User: Which surface of Paramecium programmed cell death protein 5 does this nanobody cover?

Target: MDQLDQKQLEQLKQQQAQKEQMEEIKKSILTQILTPEAKQRLANIKLVKPEKAELIEVQLCQWAKQGKITNQLSEDELIKLLEAAEGQKKQETKVTFQRRKLSSDDDDDI

Starting nanobody: DVQLVESGGGSVQAGGSLRLSCAASGRTSSLLETAWFRQAPGKEREFVVAILLVVGFTSYADSVKGRFTISVDNAKDTVYLQMNSLKPEDTAVYYCAAEGFGRGRAGGYDYWGLGTQVTVSS

In silico complex, binder last:
Amino acid sequence: MDQLDQKQLEQLKQQQAQKEQMEEIKKSILTQILTPEAKQRLANIKLVKPEKAELIEVQLCQWAKQGKITNQLSEDELIKLLEAAEGQKKQETKVTFQRRKLSSDDDDDI
Amino acid sequence: DVQLVESGGGSVQAGGSLRLSCAASGRTSSLLETAWFRQAPGKEREFVVAILLVVGFTSYADSVKGRFTISVDNAKDTVYLQMNSLKPEDTAVYYCAAEGFGRGRAGGYDYWGLGTQVTVSS
């Protein structure tokens, strides 16, 4: 390998080290903002639905970095957030049935 | 695809109270966060309060803590801002803003209302 290949290898090692550091930061944040029960629940969900778990982890870390997580999330709160994420996907194909459009003339505030 | 309409603004004397409403319509089930901002003449828009809709966590600017309270009526898709002990410094146009799941991550809030005027006289 010439010097250019050696530089490319070092850049790849640096990229991998940064990726590992970011994962450790994410785990540290999640440990702070989740109760032990919520953390265990999220770990279990990650085994079965890893894409859904990752979406939630990213959102939680984002809120934590913004200072918006004022208390640890309980297992119940985590479950509600997971359900909202799943409902968001299905909402694209479905009418809004709990909105004022369901009763256009009766108790419509508008 | 989401519209926000503020109401409840007006004029009040210092020490008085007002309640602002932010009514959401459209694809509101995708919303995860609602916030209030305000902008006084000649000043930059500033954060007032936010609520994370699913979990109910609230975050207030220091200047309004203890005087302002945010709440949600899920049945009406409406967020309220109760403003007590109002001061002349609270005079501003108040804007409602909202953000959906993962969509506002690149910067700021995706949806904004047109604002409602609040005037507090001495």

Expert: It covers a mostly helical face, where the target's Leu55, Ile56, Trp63, Leu73 and Leu81 offer nonpolar surface and a loop presents the charged Lys68. Numbering is sequential along each chain, with no antibody scheme. All structures and binding outcomes here are computed predictions, not measurements.

User: Would S59Y hurt the binder's grip on the target?

Expert: Yes, it is predicted to weaken binding. The binder's Ser59, in CDR2, only grazes target Gly67. The tyrosine variant has no reliable pose, so crowding of that loop is just an inference. The starting design remains the reference, meaning the best so far, on which each round builds.

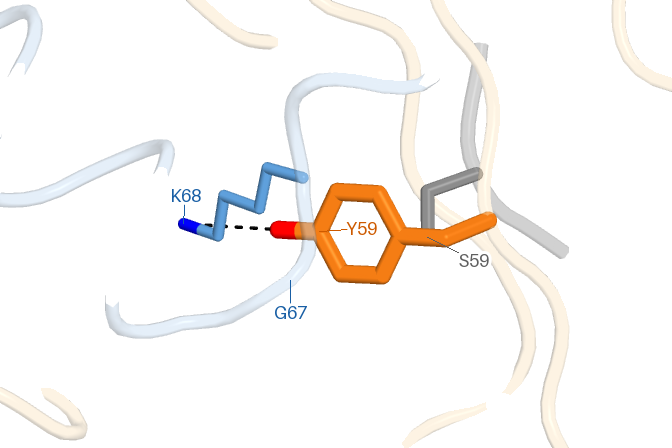
S59Y near target Gly67 and Lys68, with the old side chain gray, the new one orange and target residues blue. These views use one predicted model apiece and draw its polar contacts as dashes; the text goes by what most predictions agree on, which may be fewer bonds.

User: Would L52F tighten or loosen the grip?

Expert: Loosen it, by prediction. Leu52 in CDR2 rests against target Trp63 and Lys68. The variant cannot be placed with confidence; perhaps a rigid ring is too bulky here. The reference stays.

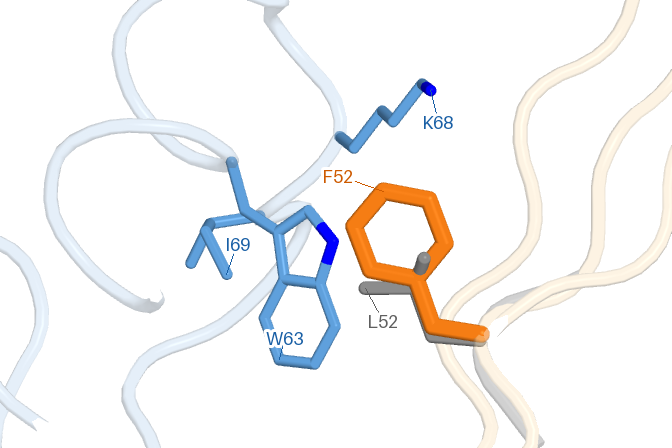
L52F laid onto the earlier pose, beside target Trp63, Lys68 and Ile69.

User: Would the binder bind better or worse after L32F/E33L?

Expert: Worse, the prediction says, so neither is kept. In CDR1, Leu32 lies against target Trp63 and Glu33 forms a salt bridge with target Lys68. Leucine cannot supply that charge, but with two replacements and no dependable pose, the cause is uncertain.

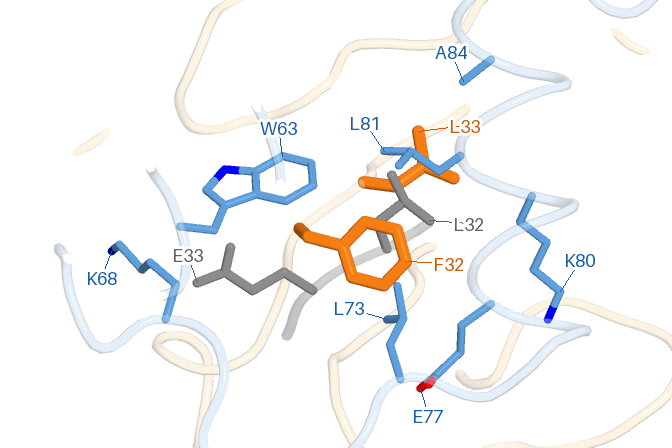
L32F/E33L with target residues including Trp63, Lys68 and Leu81.

User: Would E33S/V54Y hurt the grip?

Expert: Yes, weaker binding is expected, and the reference stands. The binder again gives up Glu33's charge, while its Val54, which sits against target Lys80 and Leu81, becomes much larger. Either could matter, and the new contacts are unresolved.

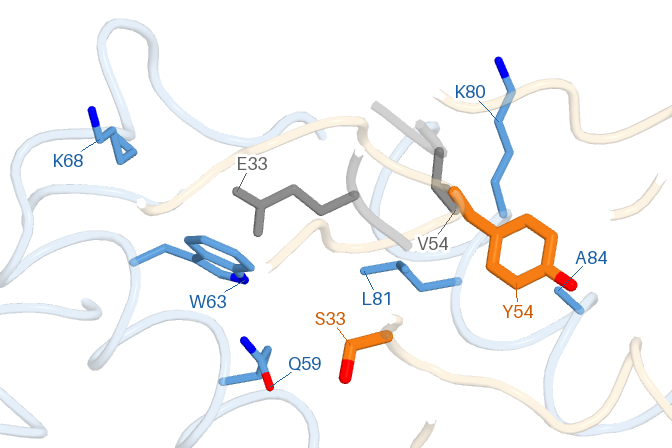
E33S/V54Y with target residues including Trp63, Lys68, Lys80 and Leu81.

User: Would S30G/S59T/F101L tighten or loosen it?

Expert: Tighten it, by prediction, making this the new reference. The pose shifts. In CDR3, Leu101 keeps phenylalanine's contacts with target Leu55, Ile56, Gln59 and Ala85, but not Gln88. Binder Ser30 also leans on Gln88, whereas Gly30 just brushes target Ala84. Binder Thr59 skims target Lys68 as well as Gly67. Leucine may fit the helical patch more easily, though this round cannot separate the replacements.

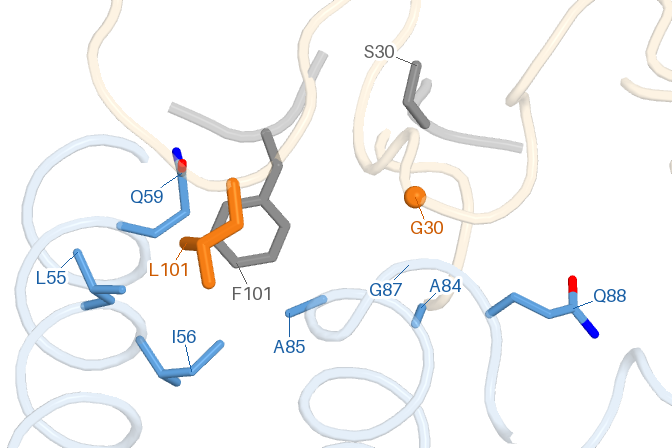
S30G/F101L with target residues including Leu55, Ile56, Ala84 and Gln88.

User: Would binding be better or worse after L52M/T59R?

Expert: Far worse in the prediction, so both are dropped. Flexible methionine replaces the binder's leucine against target Trp63 and Lys68, and arginine brings positive charge to a position beside that same lysine. Repulsion is plausible, but there is no trustworthy pose to show it.

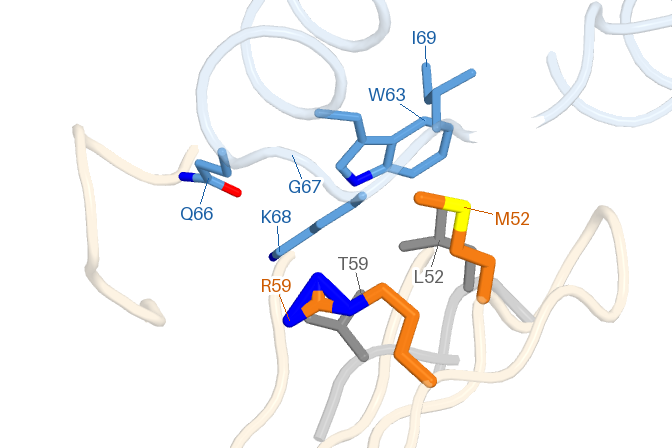
L52M/T59R with target residues including Trp63, Gly67 and Lys68.

User: Would L52I/F57H/L101F hurt the grip?

Expert: Yes, predicted binding falls sharply, and the reference holds. Phe57 in CDR2 covers target Ile69, Asn71 and Leu73, a stretch that the more polar histidine may suit less well. Yet the binder's side chains facing target Trp63 and Leu55 change too, and no clear pose emerges to apportion blame.

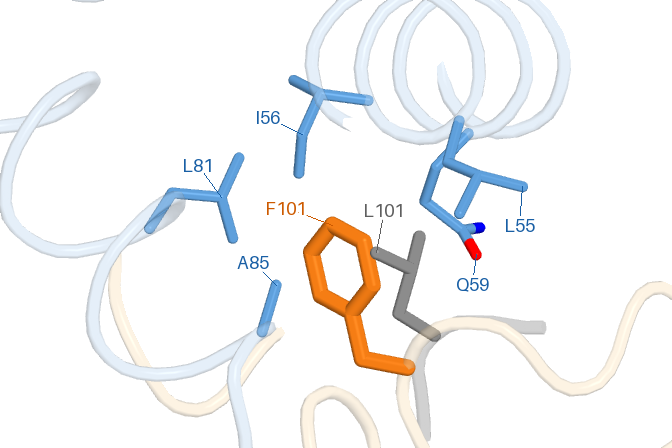
L101F laid onto the earlier pose, near target Leu55, Ile56, Gln59 and Ala85.

User: Would L101Q tighten or loosen the grip?

Expert: It is predicted to loosen it greatly, so leucine stays. Binder Leu101 meets a largely nonpolar patch formed by target Leu55, Ile56, Gln59 and Ala85. Glutamine is similar in size, but burying its amide without hydrogen-bond partners would be costly. That is an inference, since the variant's placement is uncertain.

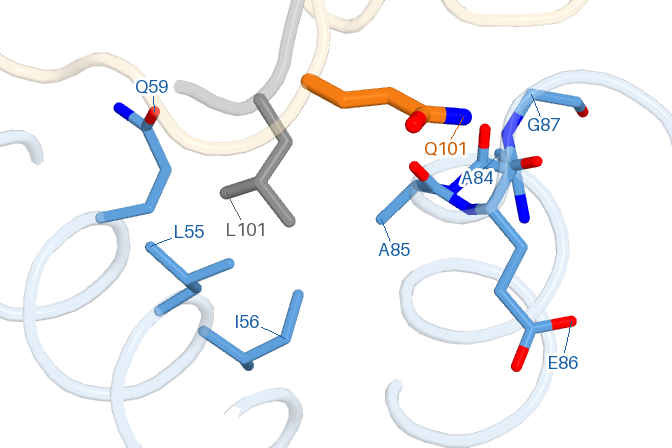
L101Q laid onto the earlier pose, near target Leu55, Ile56, Gln59 and Ala85.

User: Would the binder do better or worse with S29E/L52E/F57L?

Expert: Much worse, as modelled, and none carries forward. In the reference, binder Ser29 hydrogen-bonds to the backbone of target Gln88. The variant alters that side chain, puts a charge where binder Leu52 meets target Trp63, and removes the ring covering target Ile69. Without a credible pose, all remain suspects.

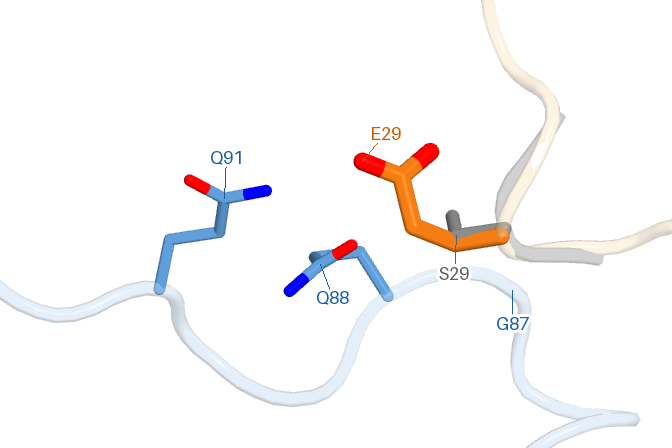
S29E laid onto the earlier pose, near target Gly87, Gln88 and Gln91.

User: Would L52I alone hurt the grip?

Expert: No, it is predicted to improve it, and it joins the reference. Binder Ile52 touches target Trp63 and Lys68 just as leucine does, so the contacts do not explain the gain; branching nearer the backbone may fit more snugly. This suggests that the loss with L52I/F57H/L101F comes from the other replacements or the combination.

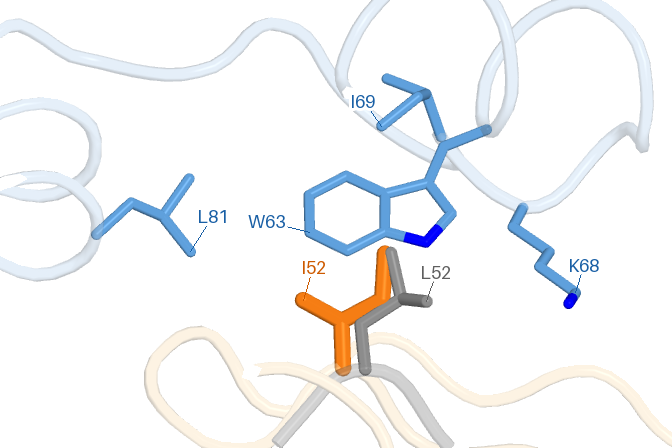
L52I beside target Trp63, Lys68, Ile69 and Leu81.

User: Would T59S/L101F tighten or loosen it?

Expert: Loosen it considerably, by prediction, so the reference is unchanged. Binder Phe101 still meets target Leu55, Ile56 and Ala85 but loses Gln59, while binder Ser59 grazes target Lys68 and no longer Gly67. Both restore starting residues, which supports the binder's Thr59 and Leu101 as a pair without isolating either.

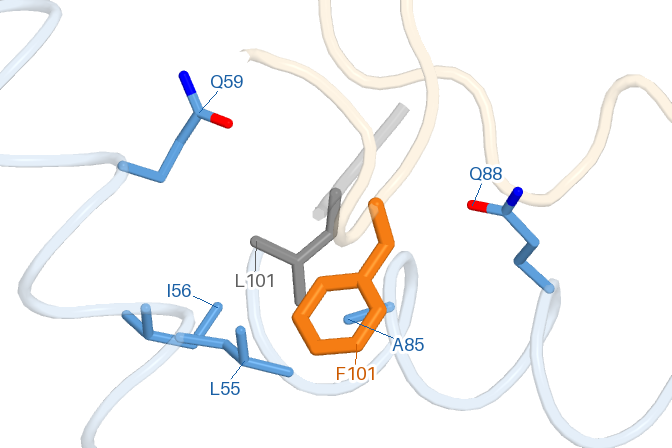
L101F beside target Leu55, Ile56, Gln59, Ala85 and Gln88.

User: Would binding be better or worse after V55I/E99L?

Expert: Better, the prediction says, and this becomes the reference. In CDR2, Ile55 keeps valine's contacts with target Glu77 and Leu81 and also reaches Leu73. In CDR3, Glu99 has no consistent target partner, whereas Leu99 lightly touches target Gln59 and Trp63. Binder Ile52 loses contact with target Lys68. Broader nonpolar coverage may outweigh that loss, with either replacement contributing.

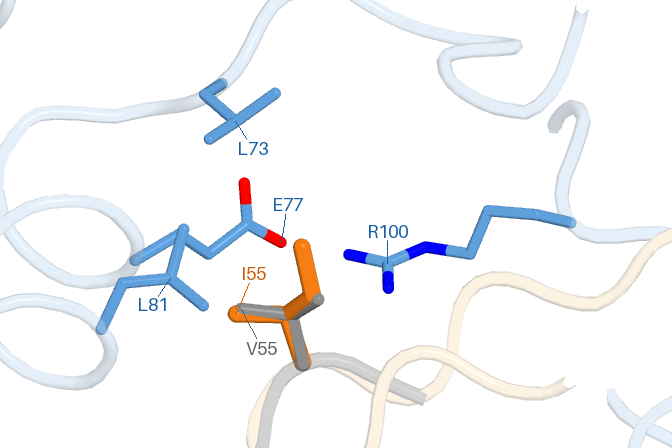
V55I with the old binder laid onto the new pose, near target Leu73, Glu77 and Leu81.

User: Would L32W/I52D/G107L hurt the grip?

Expert: Yes, severely in the prediction, so all are set aside. Binder Leu32 and Ile52 both press on target Trp63, and Gly107 in CDR3 skims target Gln62. No firm pose results. Burying aspartate against a tryptophan could be costly, as could the added bulk at the other positions.

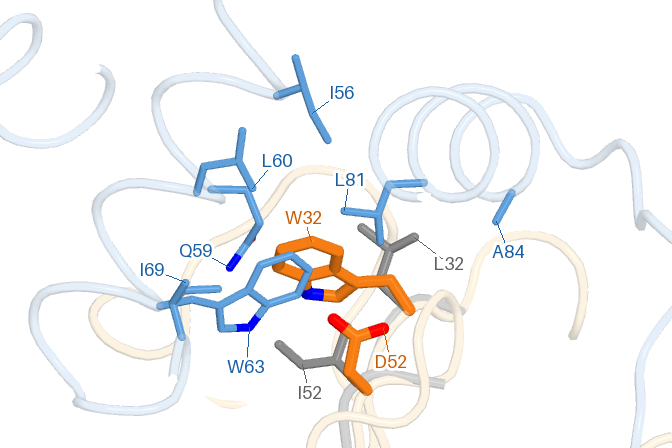
L32W/I52D laid onto the earlier pose, near target Trp63, Ile69, Leu81 and Ala84.

User: Would G30L tighten or loosen it?

Expert: Loosen it, as computed, so glycine stays. Binder Gly30 brushes target Ala84 and Gly87, but Leu30 finds no lasting contact, and binder Ser29 stops packing against Gly87. Glycine may permit a CDR1 backbone shape that leucine disfavors.

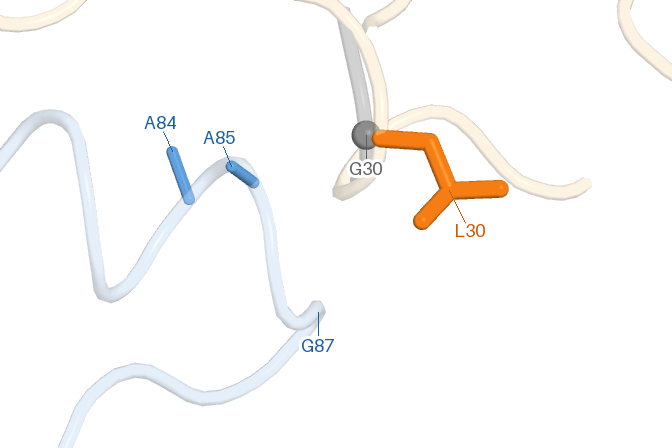
G30L near target Ala84, Ala85 and Gly87.

User: Would the binder bind better or worse after E33D/I52V/T59Y?

Expert: Far worse, by prediction, leaving the reference as it is. Binder Glu33 hydrogen-bonds to target Trp63 and pairs with Lys68, while binder Ile52 and Thr59 rest on those two residues respectively. Aspartate and valine may fall short of their partners, and tyrosine may crowd the target's loop, but the variant has no reliable pose to check.

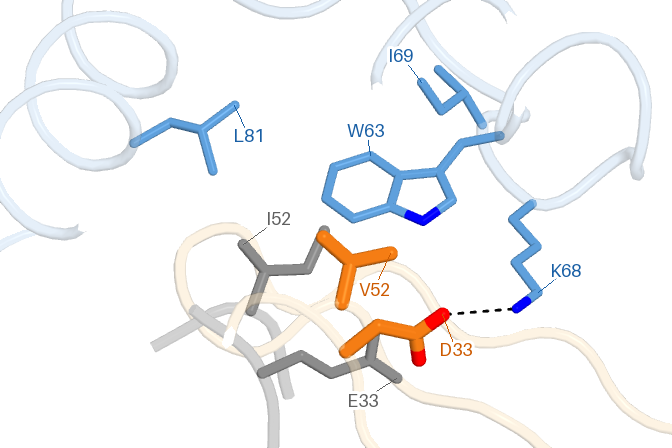
E33D/I52V beside target Trp63, Lys68, Ile69 and Leu81.

User: Would L32R/G107E hurt the grip?

Expert: Yes, much weaker binding is expected, and neither is kept. Binder Leu32 nestles among target Trp63, Ala84 and Ala85, probably a poor setting for a charge. Glutamate also adds charge and bulk where binder Gly107 grazes target Gln62. With the pose unresolved, either could be responsible.

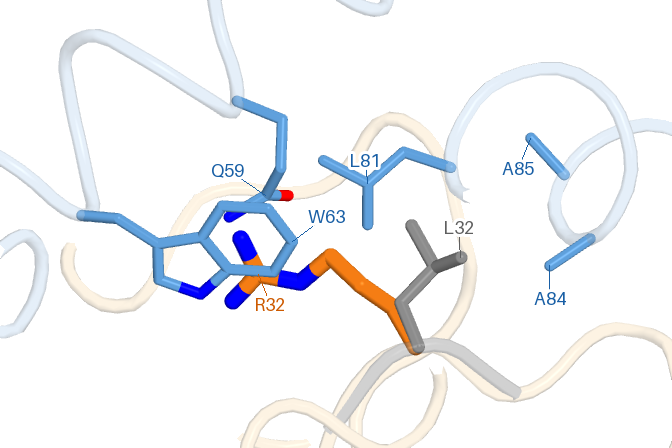
L32R laid onto the earlier pose, near target Trp63, Ala84 and Ala85.

User: Which design comes out best, and what does this target want from a binder?

Expert: The best carries S30G/L52I/V55I/S59T/E99L/F101L. It is predicted to bind far better than the start, with moderate confidence in its interface.

Final nanobody: DVQLVESGGGSVQAGGSLRLSCAASGRTSGLLETAWFRQAPGKEREFVVAIILVIGFTTYADSVKGRFTISVDNAKDTVYLQMNSLKPEDTAVYYCAALGLGRGRAGGYDYWGLGTQVTVSS

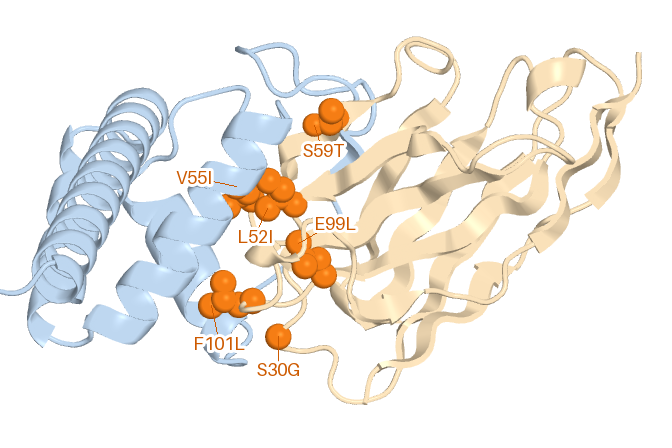
The whole final complex, with the target pale blue, the binder pale orange and side chains that differ from the start as orange spheres.

The predictions favor medium-sized aliphatic side chains on the target's nonpolar patches: binder Leu32 and Ile52 around Trp63, binder Val54 and Ile55 around Leu81, and binder Leu101 against Leu55, Ile56 and Ala85. Along the target's loop, the favored design keeps the aromatic Phe57 over target Ile69 and Leu73, and meets target Lys68 with the acidic Glu33, a hydrogen bond from Tyr109 and a compact Thr59.

Single replacements in the binder argue against leucine at 30, phenylalanine at 52, tyrosine at 59 and glutamine at 101. Less directly, combined replacements suggest avoiding charges at 32 and 52 and preserving both the charge and the reach of Glu33.